# Nanobody contacts on a Spirochaetales methyltransferase-related protein

The target is the methylated-DNA--protein-cysteine methyltransferase-related protein from Spirochaetales, possibly a single domain of it, and the binder is a nanobody. Residues are numbered sequentially along each chain as shown, not by an antibody scheme.

Target sequence: MTELTARIIEEIRAVPPGRVASYGEIARRAGNPRGARQVVRVLHSYSASCNLPWHRILGKDGKIRLPPGGGLEDQAALLSGEGIELKVSRNGEEIRVDMGRYGGITP

Starting nanobody: QVQLVESGGGSVQPGGSLRLSCVVSGYTFSGYGTGWFRQVPGKGLEWVSGIYTPRDTPYYADSVKGRFTISQDNAKNTVYLQMNSLKPEDTAMYYCAAYLVNEDTYTLKVYWGKGTQVTVSS

Folding the sequences together gives this model.
């Protein structure tokens, strides 16, 4: 495990229940502000083995991008259970978190 | 207030079948979807199957594909999970979850039932 990967894991773990962070925010805090893709790779590779709060990490637009049957239901249930309000688009096809309201590592 | 009531749990031998039902009441919002989760004591919740209304599109976890079938009867506000070819590893408390949208605020909230026990053993 590289030092960058370890810092990314640490920053992901730092996101408390009821808060969210963008991939870019995690990358920036880990010391690599252009490393959002690396954050995605770390979540993919280490979420299960390191028991990471992967559901709290989203894109900057706050959209749940996991597909139905591929994690959407899990992420929505976990976020709702932490008191995070989920917004649904007018056509019902997109679920989003208000990243301004729930974003940031500090409460 | 929203209530979800599961039924149809019980004990069955390996290879047997059970049909779970979930009745949703107290609901005046648009339904986004309904699904089933299960939990073995001391473990986290595992998503099993879900169906999106109004498109009526079913989805399944890999561990149950080909054995479980989710369906709905909108006239009865009921979602069913037909569980065939049951294995001991399917033993768990099964929870219905409803993903409901408040049309005034366009917010989605997940509501849970109390659960129904499924036990698969010789």
């Amino acid at each position: 495990m590289t030092e960058l990967t370890a810092r990314i894991i640490e920053e992901i773990r730092a996101v408390p229940p009821g808060r969210v962070a963008s991939y870019g925010e995690i990358a920036r805090r880990a010391g690599n502000p252009r490393g959002a893709r690396q954050v995605v790779r770390v979540l993919h590779s280490y979420s299960a083995s390191c028991n990471l709060p992967w559901h709290r990490i989203l894109g900057k637009d706050g959209k749940i991008r996991l597909p139905p049957g591929g994690g959407l239901e899990d992420q929505a249930a976990l976020l709702s259970g932490e008191g995070i309000e989920l917004k649904v688009s007018r056509n019902g096809e997109e679920i989003r978190v208000d990243m301004g309201r729930y974003g940031g590592i500090t409460p | 207030q929203v209530q979800l009531v599961e039924s149809g749990g019980g004990s069955v031998q390996p290879g047997g079948s059970l049909r779970l039902s979930c009745v949703v009441s107290g609901y005046t919002f648009s339904g986004y979807g309904t699904g089933w989760f299960r939990q073995v004591p001391g473990k986290g919740l595992e998503w099993v199957s879900g169906i999106y209304t109004p498109r009526d599109t079913p989805y399944y976890a890999d561990s149950v594909k080909g054995r479980f079938t989710i369906s709905q009867d909108n006239a009865k506000n009921t979602v069913y999970l037909q569980m065939n070819s049951l294995k001991p590893e399917d033993t768990a408390m099964y929870y219905c979850a409803a993903y409901l949208v408040n049309e005034d605020t366009y917010t989605l909230k997940v509501y849970w039932g109390k659960g129904t026990q499924v036990t698969v053993s010789s």

Every structure and every binding outcome below is inferred by computation; none was measured.

## Aromatic side chains over helix, strand and loop

The first variant carries Y32I, Y99I and Y106I. Predicted affinity for the target after these mutations is greatly reduced, so the starting sequence remains the working design. There, Tyr32 in CDR1 lies against the target's Gly92 and Ile95. Tyr99 in CDR3 uses its side chain to hydrogen-bond the backbone of the target's Glu73 and also touches Ala76. Tyr106 pairs backbone to backbone with the target's Val88 and rests on Arg90. With three isoleucines, the model no longer places the binder reliably. One likely factor is that isoleucine has no hydroxyl to replace Tyr99's hydrogen bond.

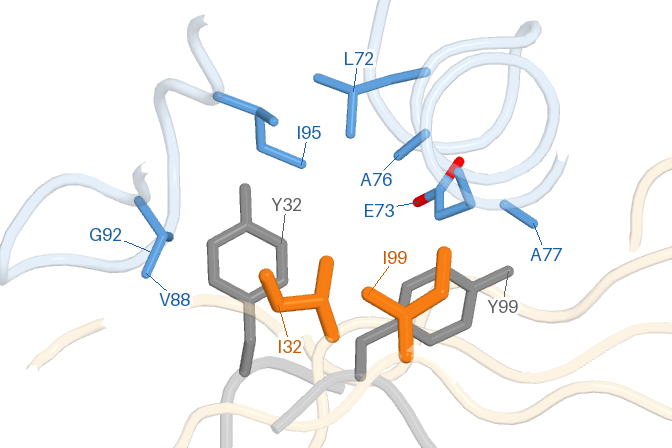
Close-up of Y32I and Y99I, with the old side chains in gray, the new ones in orange and target residues including Glu73, Ala76, Gly92 and Ile95 in blue. In every panel, a dashed line is a polar contact in that particular model; the text follows the consensus of the predictions, so the two can differ.

The next variant combines Y32D, Y59F and L108I. The predicted affinity flag is down, and by a wide margin; nothing is carried forward. Tyr59 in CDR2 covers the target's Pro68 and Gly69, and Leu108 in CDR3 packs among Leu86, Val88 and Ile95 while its backbone pairs with Leu86. None of these contacts can be read with confidence in the new model. Asp32 probably hurts by bringing a charge to the place where Tyr32 met nonpolar Ile95, though the other two mutations may share the blame.

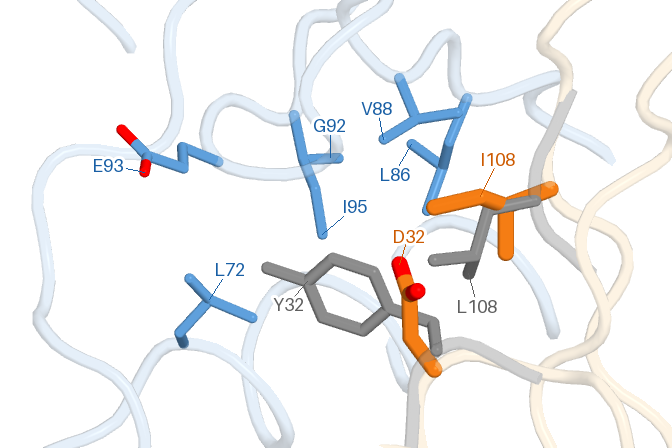
Close-up of L108I and Y32D beside target residues including Leu86, Val88, Gly92 and Ile95.

## CDR3 and CDR1 facing the Glu73 helix

Looking at Y99S with V101Q, the predicted binding verdict is favorable, and both mutations enter the working design. Ser99 still hydrogen-bonds Glu73 on the target but gives up Ala76, while Gln101 keeps Val101's contact with Val88. The binder also shifts. Trp47, a framework residue, gains the target's Gly70 and Gly71, and the backbone of Gly50 bonds with that of Gly69. In exchange, Tyr59 leaves Pro68 and Val110 loses Ser80. The new loop contacts may outweigh those losses, but the two mutations cannot be separated.

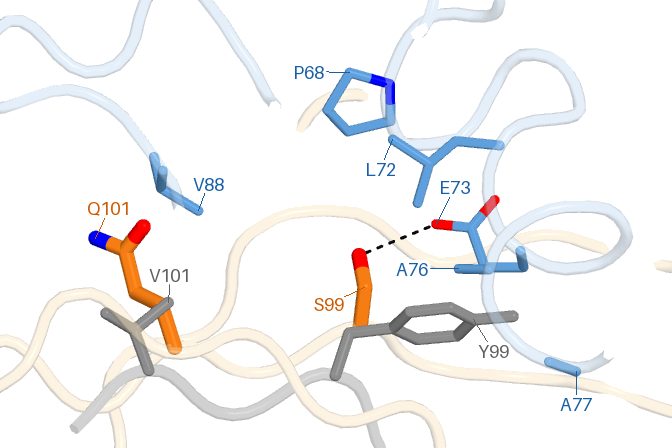
Close-up of Y99S and V101Q, with target residues including Glu73, Ala76 and Val88.

Next come G33E in CDR1, with S99Y and T105S in CDR3. Scoring this variant suggests better binding to the target, and all three mutations are kept. Tyr99 restores the side-chain bond to the backbone of the target's Glu73 and the contact with Ala76. Ser105 keeps the backbone hydrogen bond that Thr105 made to Lys87. As the pose shifts again, Tyr59 returns to Pro68, Val110 recovers its backbone bond to Ser80, and Trp47 trades Gly70 and Gly71 for Glu73. Phe37 moves off Glu73. The larger, aromatic Tyr99 plausibly helps by covering more of the helix. Glu33 is harder to explain: it packs on Glu73, a residue of the same charge, where Gly33 had made only slight contact.

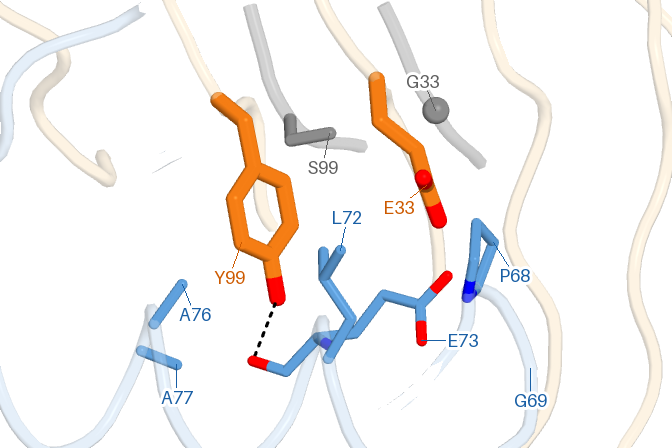
Close-up of S99Y and G33E against target residues including Pro68, Gly69, Glu73 and Ala76.

## The CDR3 stretch along the strand

The variant with E33S, S105R and L108K is, for the binder in complex with the target, predicted to be a strongly affinity-reducing change. The working design therefore keeps Glu33, Ser105 and Leu108. Leu108 sits among the target's nonpolar Leu86, Val88 and Ile95, and the model cannot settle the binder once lysine replaces it. A positive charge in such greasy surroundings is a likely cost, although the mutations at 33 and 105 came along with it.

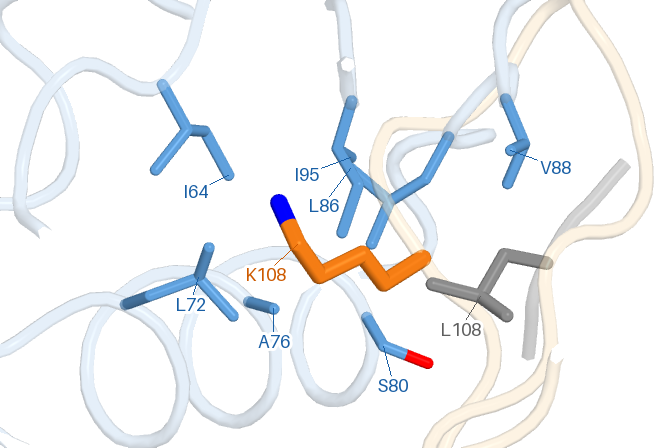
Close-up of L108K, laid onto the earlier design's pose, near target residues including Leu86, Val88 and Ile95.

Y32I, Y106D and V110F are tried together next. The binder is likely much looser than the working design, according to the prediction, and none of the three is adopted. Tyr32 now packs on the target's Val88 and Ile95, and Val110 near the end of CDR3 fits against Ala77 and Ser80, with a backbone hydrogen bond to Ser80. The modelled placement becomes unreliable. Phenylalanine is much larger than valine, so crowding at 110 may contribute. Asp106 has the opposite charge to Arg90, yet that possible attraction does not rescue the variant.

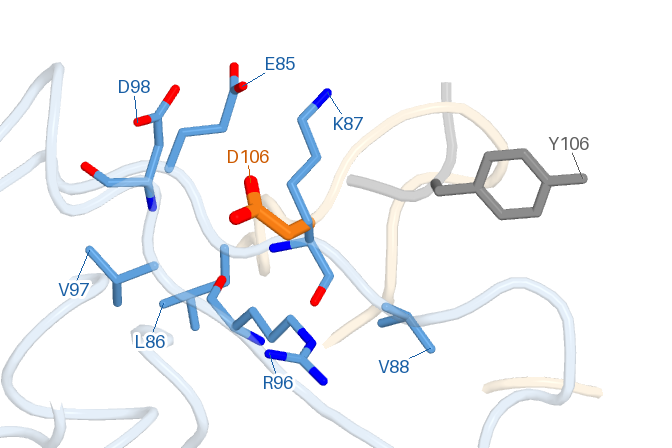
Close-up of Y106D, laid onto the earlier design's pose, with target residues including Glu85, Leu86, Lys87 and Val88.

Y99A and Q101Y form the following variant. Predicted affinity after these mutations is sharply reduced, leaving Tyr99 and Gln101 in place. Tyr99 had bonded the backbone of the target's Glu73 and packed on Glu73 and Ala76; Gln101 had touched Val88. No dependable arrangement replaces those contacts. Alanine cannot make a side-chain hydrogen bond, a plausible difference from Ser99, which could. The effect of Tyr101 remains unresolved.

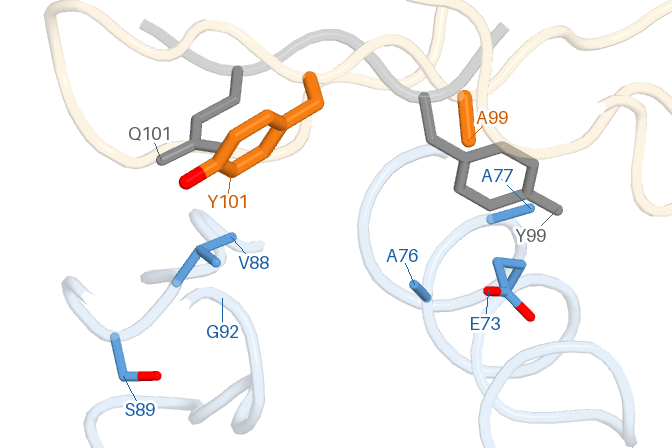
Close-up of Y99A and Q101Y, with target residues including Glu73, Ala76, Ala77 and Val88.

The next set is Y32E, Y106V and T107V. Its predicted affinity flag is down by a large amount, and the working design does not change. Besides the contacts of Tyr32 and Tyr106, this variant alters Thr107, which packs on Glu85 and Lys87 of the target. The model loses a trustworthy interface. Glu32 would put a negative charge where tyrosine met nonpolar Val88 and Ile95, a probable penalty, but the three changes are not isolated.

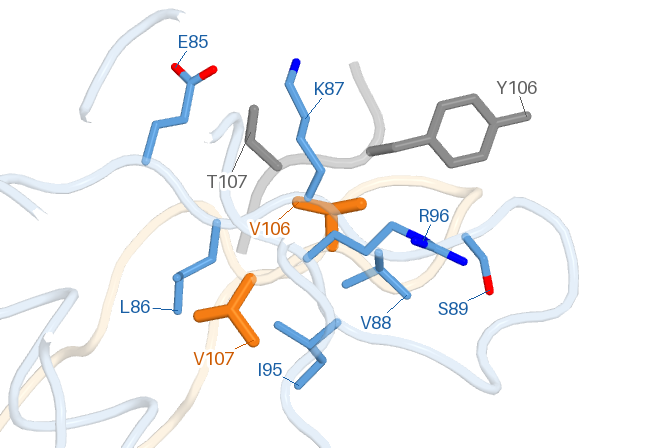
Close-up of Y106V and T107V, laid onto the earlier design's pose, beside target residues including Glu85, Lys87 and Val88.

Looking at Y59F with L108F, the predicted binding verdict is strongly unfavorable, so Tyr59 and Leu108 stay. Phe59 keeps the aromatic ring that could cover Pro68 and Gly69 but loses the hydroxyl. Phe108 brings a bulkier, aromatic group to the leucine site between the target's Leu86, Val88 and Ile95. The binder's position is no longer predicted with assurance, perhaps because phenylalanine is too large for that site.

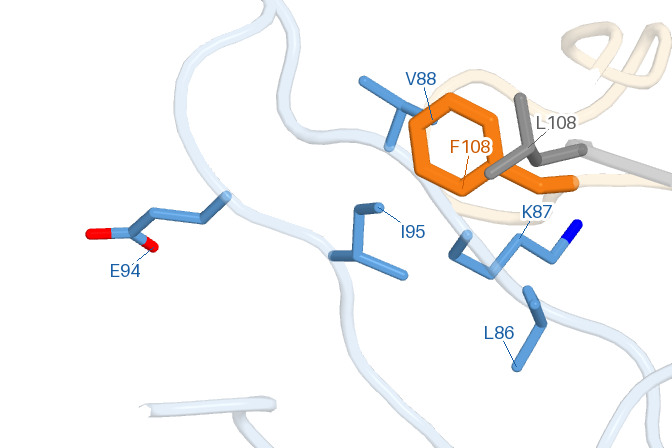
Close-up of L108F, laid onto the earlier design's pose, near target residues including Leu86, Val88 and Ile95.

Y32G, S105R and Y106R follow. Scoring suggests much poorer binding to the target, and the mutations are set aside. Gly32 removes the side chain that met Val88 and Ile95, Arg105 replaces the serine whose backbone bonded Lys87, and Arg106 takes the tyrosine's place next to the target's Arg90. No stable reading of these contacts survives. Like-charge repulsion between Arg106 and Arg90 is a reasonable suspect, though not the only one.

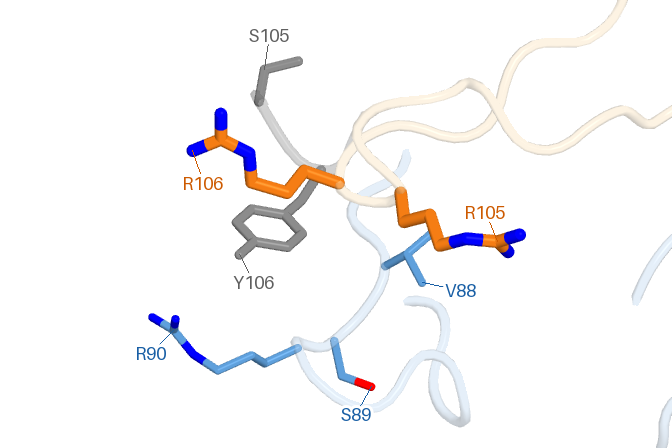
Close-up of Y106R and S105R, with the target's Val88, Ser89 and Arg90.

## CDR2 and its neighbors in CDR3

The variant with Y52H in CDR2 and Q101V in CDR3 is predicted to be an affinity-enhancing change for the binder in complex with the target. Both mutations are carried forward. Tyr52 once packed on Pro68 and hydrogen-bonded Glu73 in the starting pose, but in the working design it only grazes the target's Gly92; His52 makes no lasting contact. Val101 retains the contact with Val88. A nonpolar side chain may suit that valine slightly better than glutamine, but the contacts do not show which mutation brings the gain.

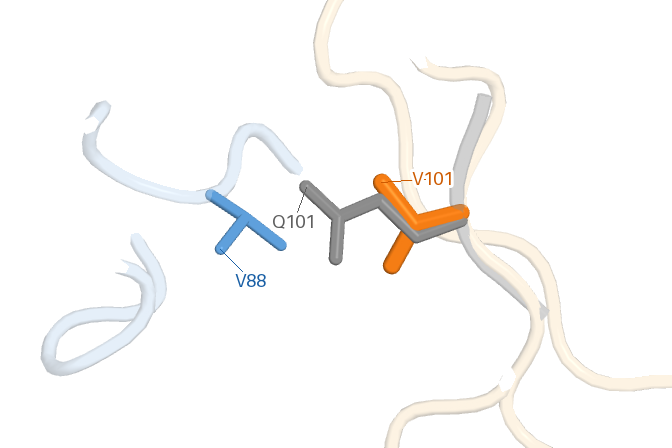
Close-up of Q101V next to the target's Val88.

Y59D, Y106M and L108A are introduced together. The binder is likely far looser than the working design, by prediction, and the original residues remain. Tyr59 had covered Pro68 and Gly69, Tyr106 had met Val88 and Arg90, and Leu108 had filled the space by Leu86, Val88 and Ile95. None of this is confidently retained. Alanine is small and would probably leave that nonpolar patch poorly covered, while the other two mutations could add to the loss.

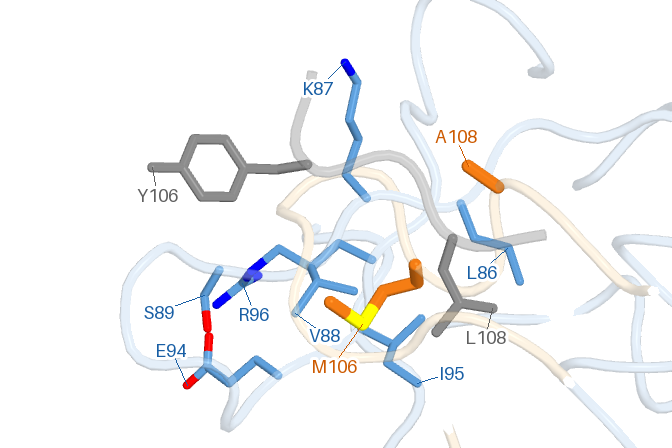
Close-up of Y106M and L108A, laid onto the earlier design's pose, with target residues including Leu86, Val88 and Ile95.

With Y106K and K109G, predicted affinity for the target is greatly reduced; neither mutation is kept. Here the model does offer an interface to inspect. Lys106 still pairs through its backbone with Val88 but no longer packs on the target's Arg90. Gly109 loses Lys109's marginal contact with Ser80. The pose shifts, Phe37 leaves Asp74, and Val110 drops its backbone bond to Ser80. Lysine and Arg90 carry the same charge, which may help explain the lost packing.

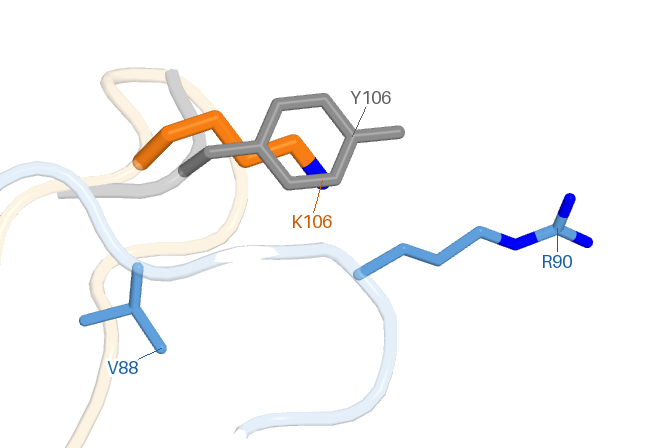
Close-up of Y106K beside the target's Val88 and Arg90.

The variant with T107E and V110S also has its predicted affinity flag down by a wide margin, so Thr107 and Val110 are retained. Glu107 still packs on the target's Glu85, but now with like charges close together, an arrangement likely to be unfavorable. Ser110 loses Ala77 and the backbone bond to Ser80, keeping only a faint touch on Ser80. Phe37 swaps Asp74 for Glu73, while Tyr99 gains a side-chain bond to the backbone of Ala77 but no longer packs on Glu73.

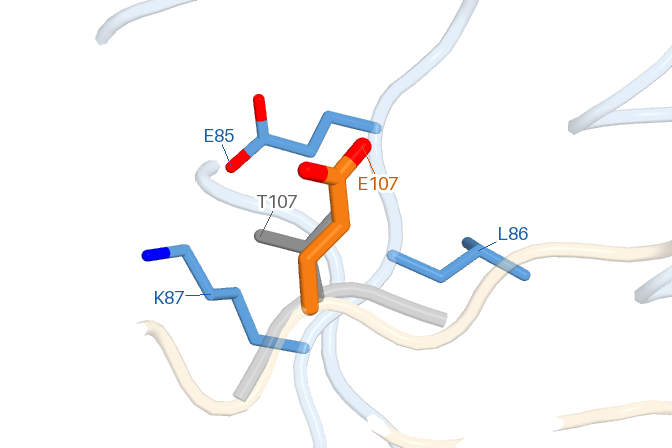
Close-up of T107E with the target's Glu85, Leu86 and Lys87.

Looking at R55G with Y59L, both in CDR2, the predicted binding verdict is strongly unfavorable, and neither is accepted. Arg55 forms a salt bridge with the target's Glu93, and Tyr59 rests on Pro68 and Gly69. The model cannot assign either replacement a reliable contact. Glycine has no charge with which to answer Glu93, a likely part of the loss; Leu59 also removes an aromatic ring.

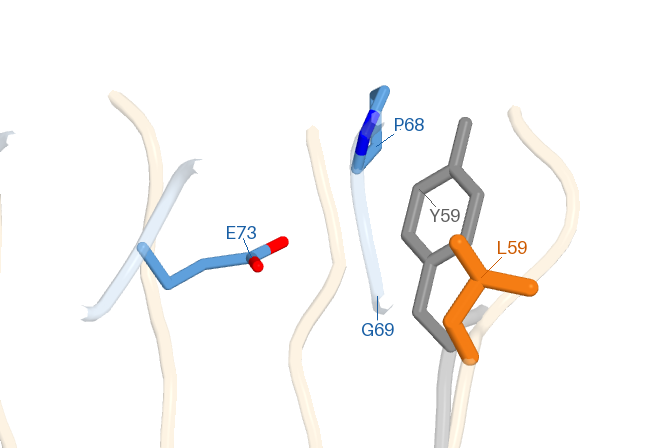
Close-up of Y59L, laid onto the earlier design's pose, with the target's Pro68, Gly69 and Glu73.

## Where CDR3 meets Ala77 and Ser80

Scoring Y106R, T107V and V110L suggests much poorer binding to the target, and the working design stands. Tyr106 had packed on Arg90, Thr107 on Glu85, and Val110 on Ala77 and Ser80. The new model gives no dependable view of these sites. Arg106 again sets a positive charge near the target's Arg90, which may contribute, but the roles of Val107 and Leu110 cannot be separated.

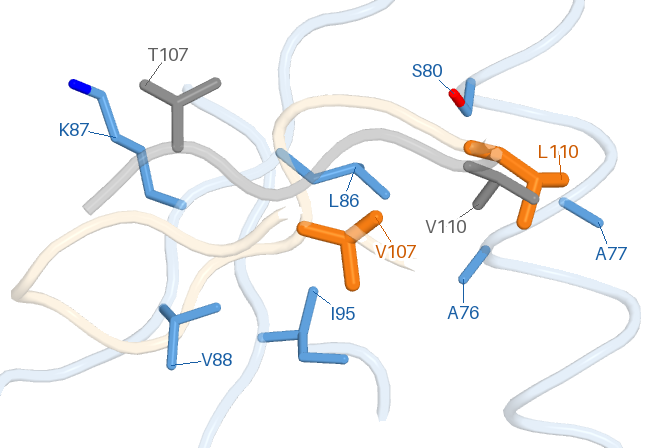
Close-up of V110L and T107V, laid onto the earlier design's pose, near target residues including Ala77, Ser80 and Leu86.

The variant with S105T and V110A is predicted to be an affinity-reducing change for the binder in complex with the target, so Ser105 and Val110 are kept. Thr105 preserves the backbone bond to Lys87, and Ala110 preserves the one to Ser80. What disappears is the packing of residue 110 on the target's Ala77 and Ser80, probably because alanine is smaller. New contacts from Phe37 to Glu73, Tyr99 to Ala77 and Thr107 to Lys87 do not offset the predicted loss.

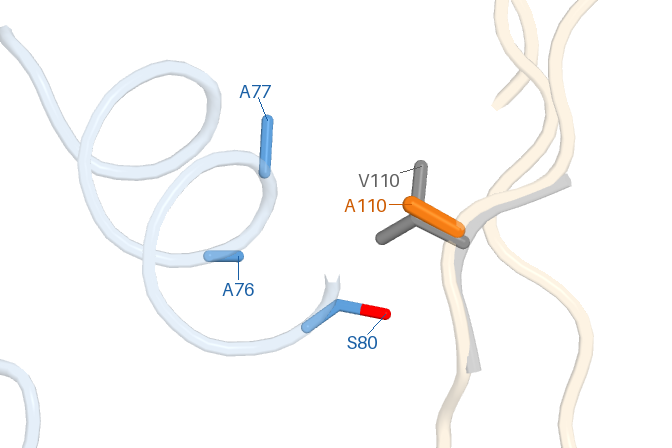
Close-up of V110A with the target's Ala76, Ala77 and Ser80.

E33Y, K109Y and V110I are tested as a group. The binder is likely looser than the working design, on the computed evidence, and the group is not adopted. Tyr33 packs on Glu73 without a like charge, and Tyr109 finds no steady partner. Ile110 touches the target's Ala76 and Ser80 but loses Ala77 and the backbone bond to Ser80; its greater size may disturb the fit. Tyr32 gains a bond to the backbone of Gly92 and Thr107 one to Lys87, while Phe37, Trp47 and Tyr99 lose contacts with Asp74, Glu73 and Ala76, respectively.

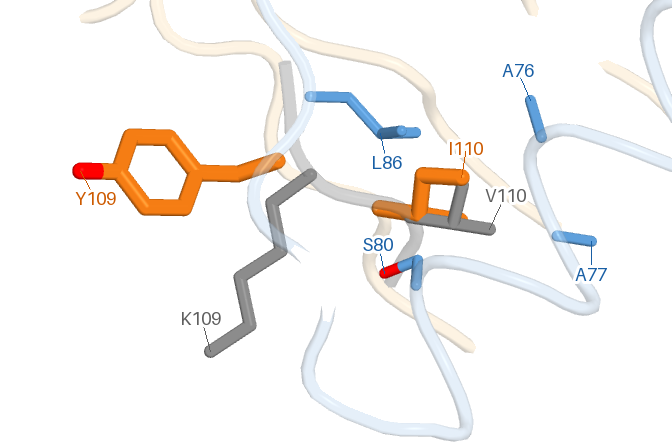
Close-up of V110I and K109Y, with target residues including Ala76, Ala77 and Ser80.

With E33R, R55K and V110I, predicted affinity is greatly reduced, and none of the mutations is retained. Arg33 packs on the target's Leu72 and forms a salt bridge with Glu73, but Lys55 no longer reaches a steady contact, so the bridge to Glu93 is gone. Ile110 packs on Ala76, Ala77 and Ser80 without the backbone bond to Ser80. Tyr32 gains Gly92, whereas Phe37 loses Asp74 and Tyr99 loses Ala76. Losing the salt bridge at 55 is a plausible cost that the new one at 33 does not repay.

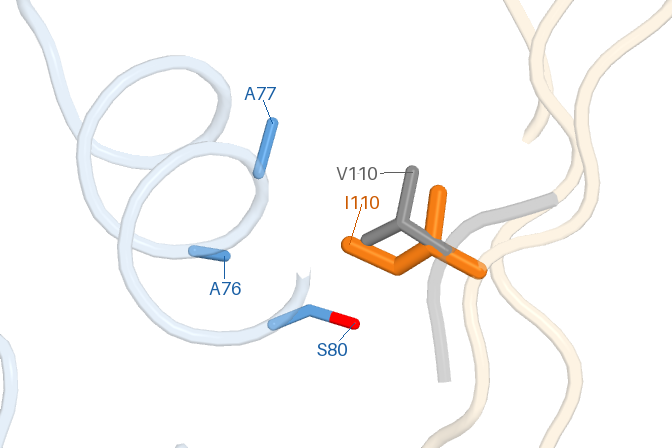
Close-up of V110I beside the target's Ala76, Ala77 and Ser80.

The overall best is the design reached with Y52H and Q101V. Compared with the starting nanobody it carries G33E, Y52H and T105S; positions 99 and 101 have returned to their original tyrosine and valine. It is predicted to bind far better than the start.

Final nanobody: QVQLVESGGGSVQPGGSLRLSCVVSGYTFSGYETGWFRQVPGKGLEWVSGIHTPRDTPYYADSVKGRFTISQDNAKNTVYLQMNSLKPEDTAMYYCAAYLVNEDSYTLKVYWGKGTQVTVSS

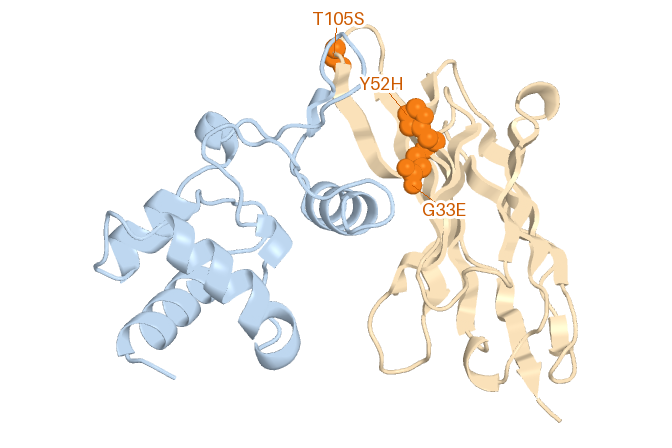
The whole final complex, with the target in pale blue, the binder in pale orange and the side chains that differ from the start as orange spheres.

## What this target wants from a binder

The predictions favor a CDR3 that lies along the target's Leu86–Val88 strand and reaches the helix at Glu73, Ala76, Ala77 and Ser80. Leu108 is the nonpolar center: isoleucine, phenylalanine, alanine and lysine all appear in much poorer variants, always with other mutations. Val110 also looks well sized for Ala77 and Ser80, since smaller, larger and polar replacements all accompany losses.

At 99, the side chain should be able to hydrogen-bond near Glu73. Tyrosine and serine both occur in improved variants, while isoleucine and alanine do not. Position 101 needs only a modest contact with Val88, and valine or glutamine can serve. Tyr106 is best left alone, and positive charge there is best avoided because Arg90 is close. Thr107 should not become acidic beside Glu85. At 105, serine keeps the backbone bond to Lys87; arginine appears only in much poorer combinations.

Around the edges, the predictions favor Tyr32 near Ile95, Tyr59 over Pro68 and Gly69, and Arg55 paired with Glu93. Lysine is no evident substitute for that arginine. Position 52 tolerates histidine without needing a contact. Glu33 belongs to the best design despite its like charge near Glu73, and the contacts do not explain why. Because every variant combines mutations, these are preferences to test one position at a time, not proven rules.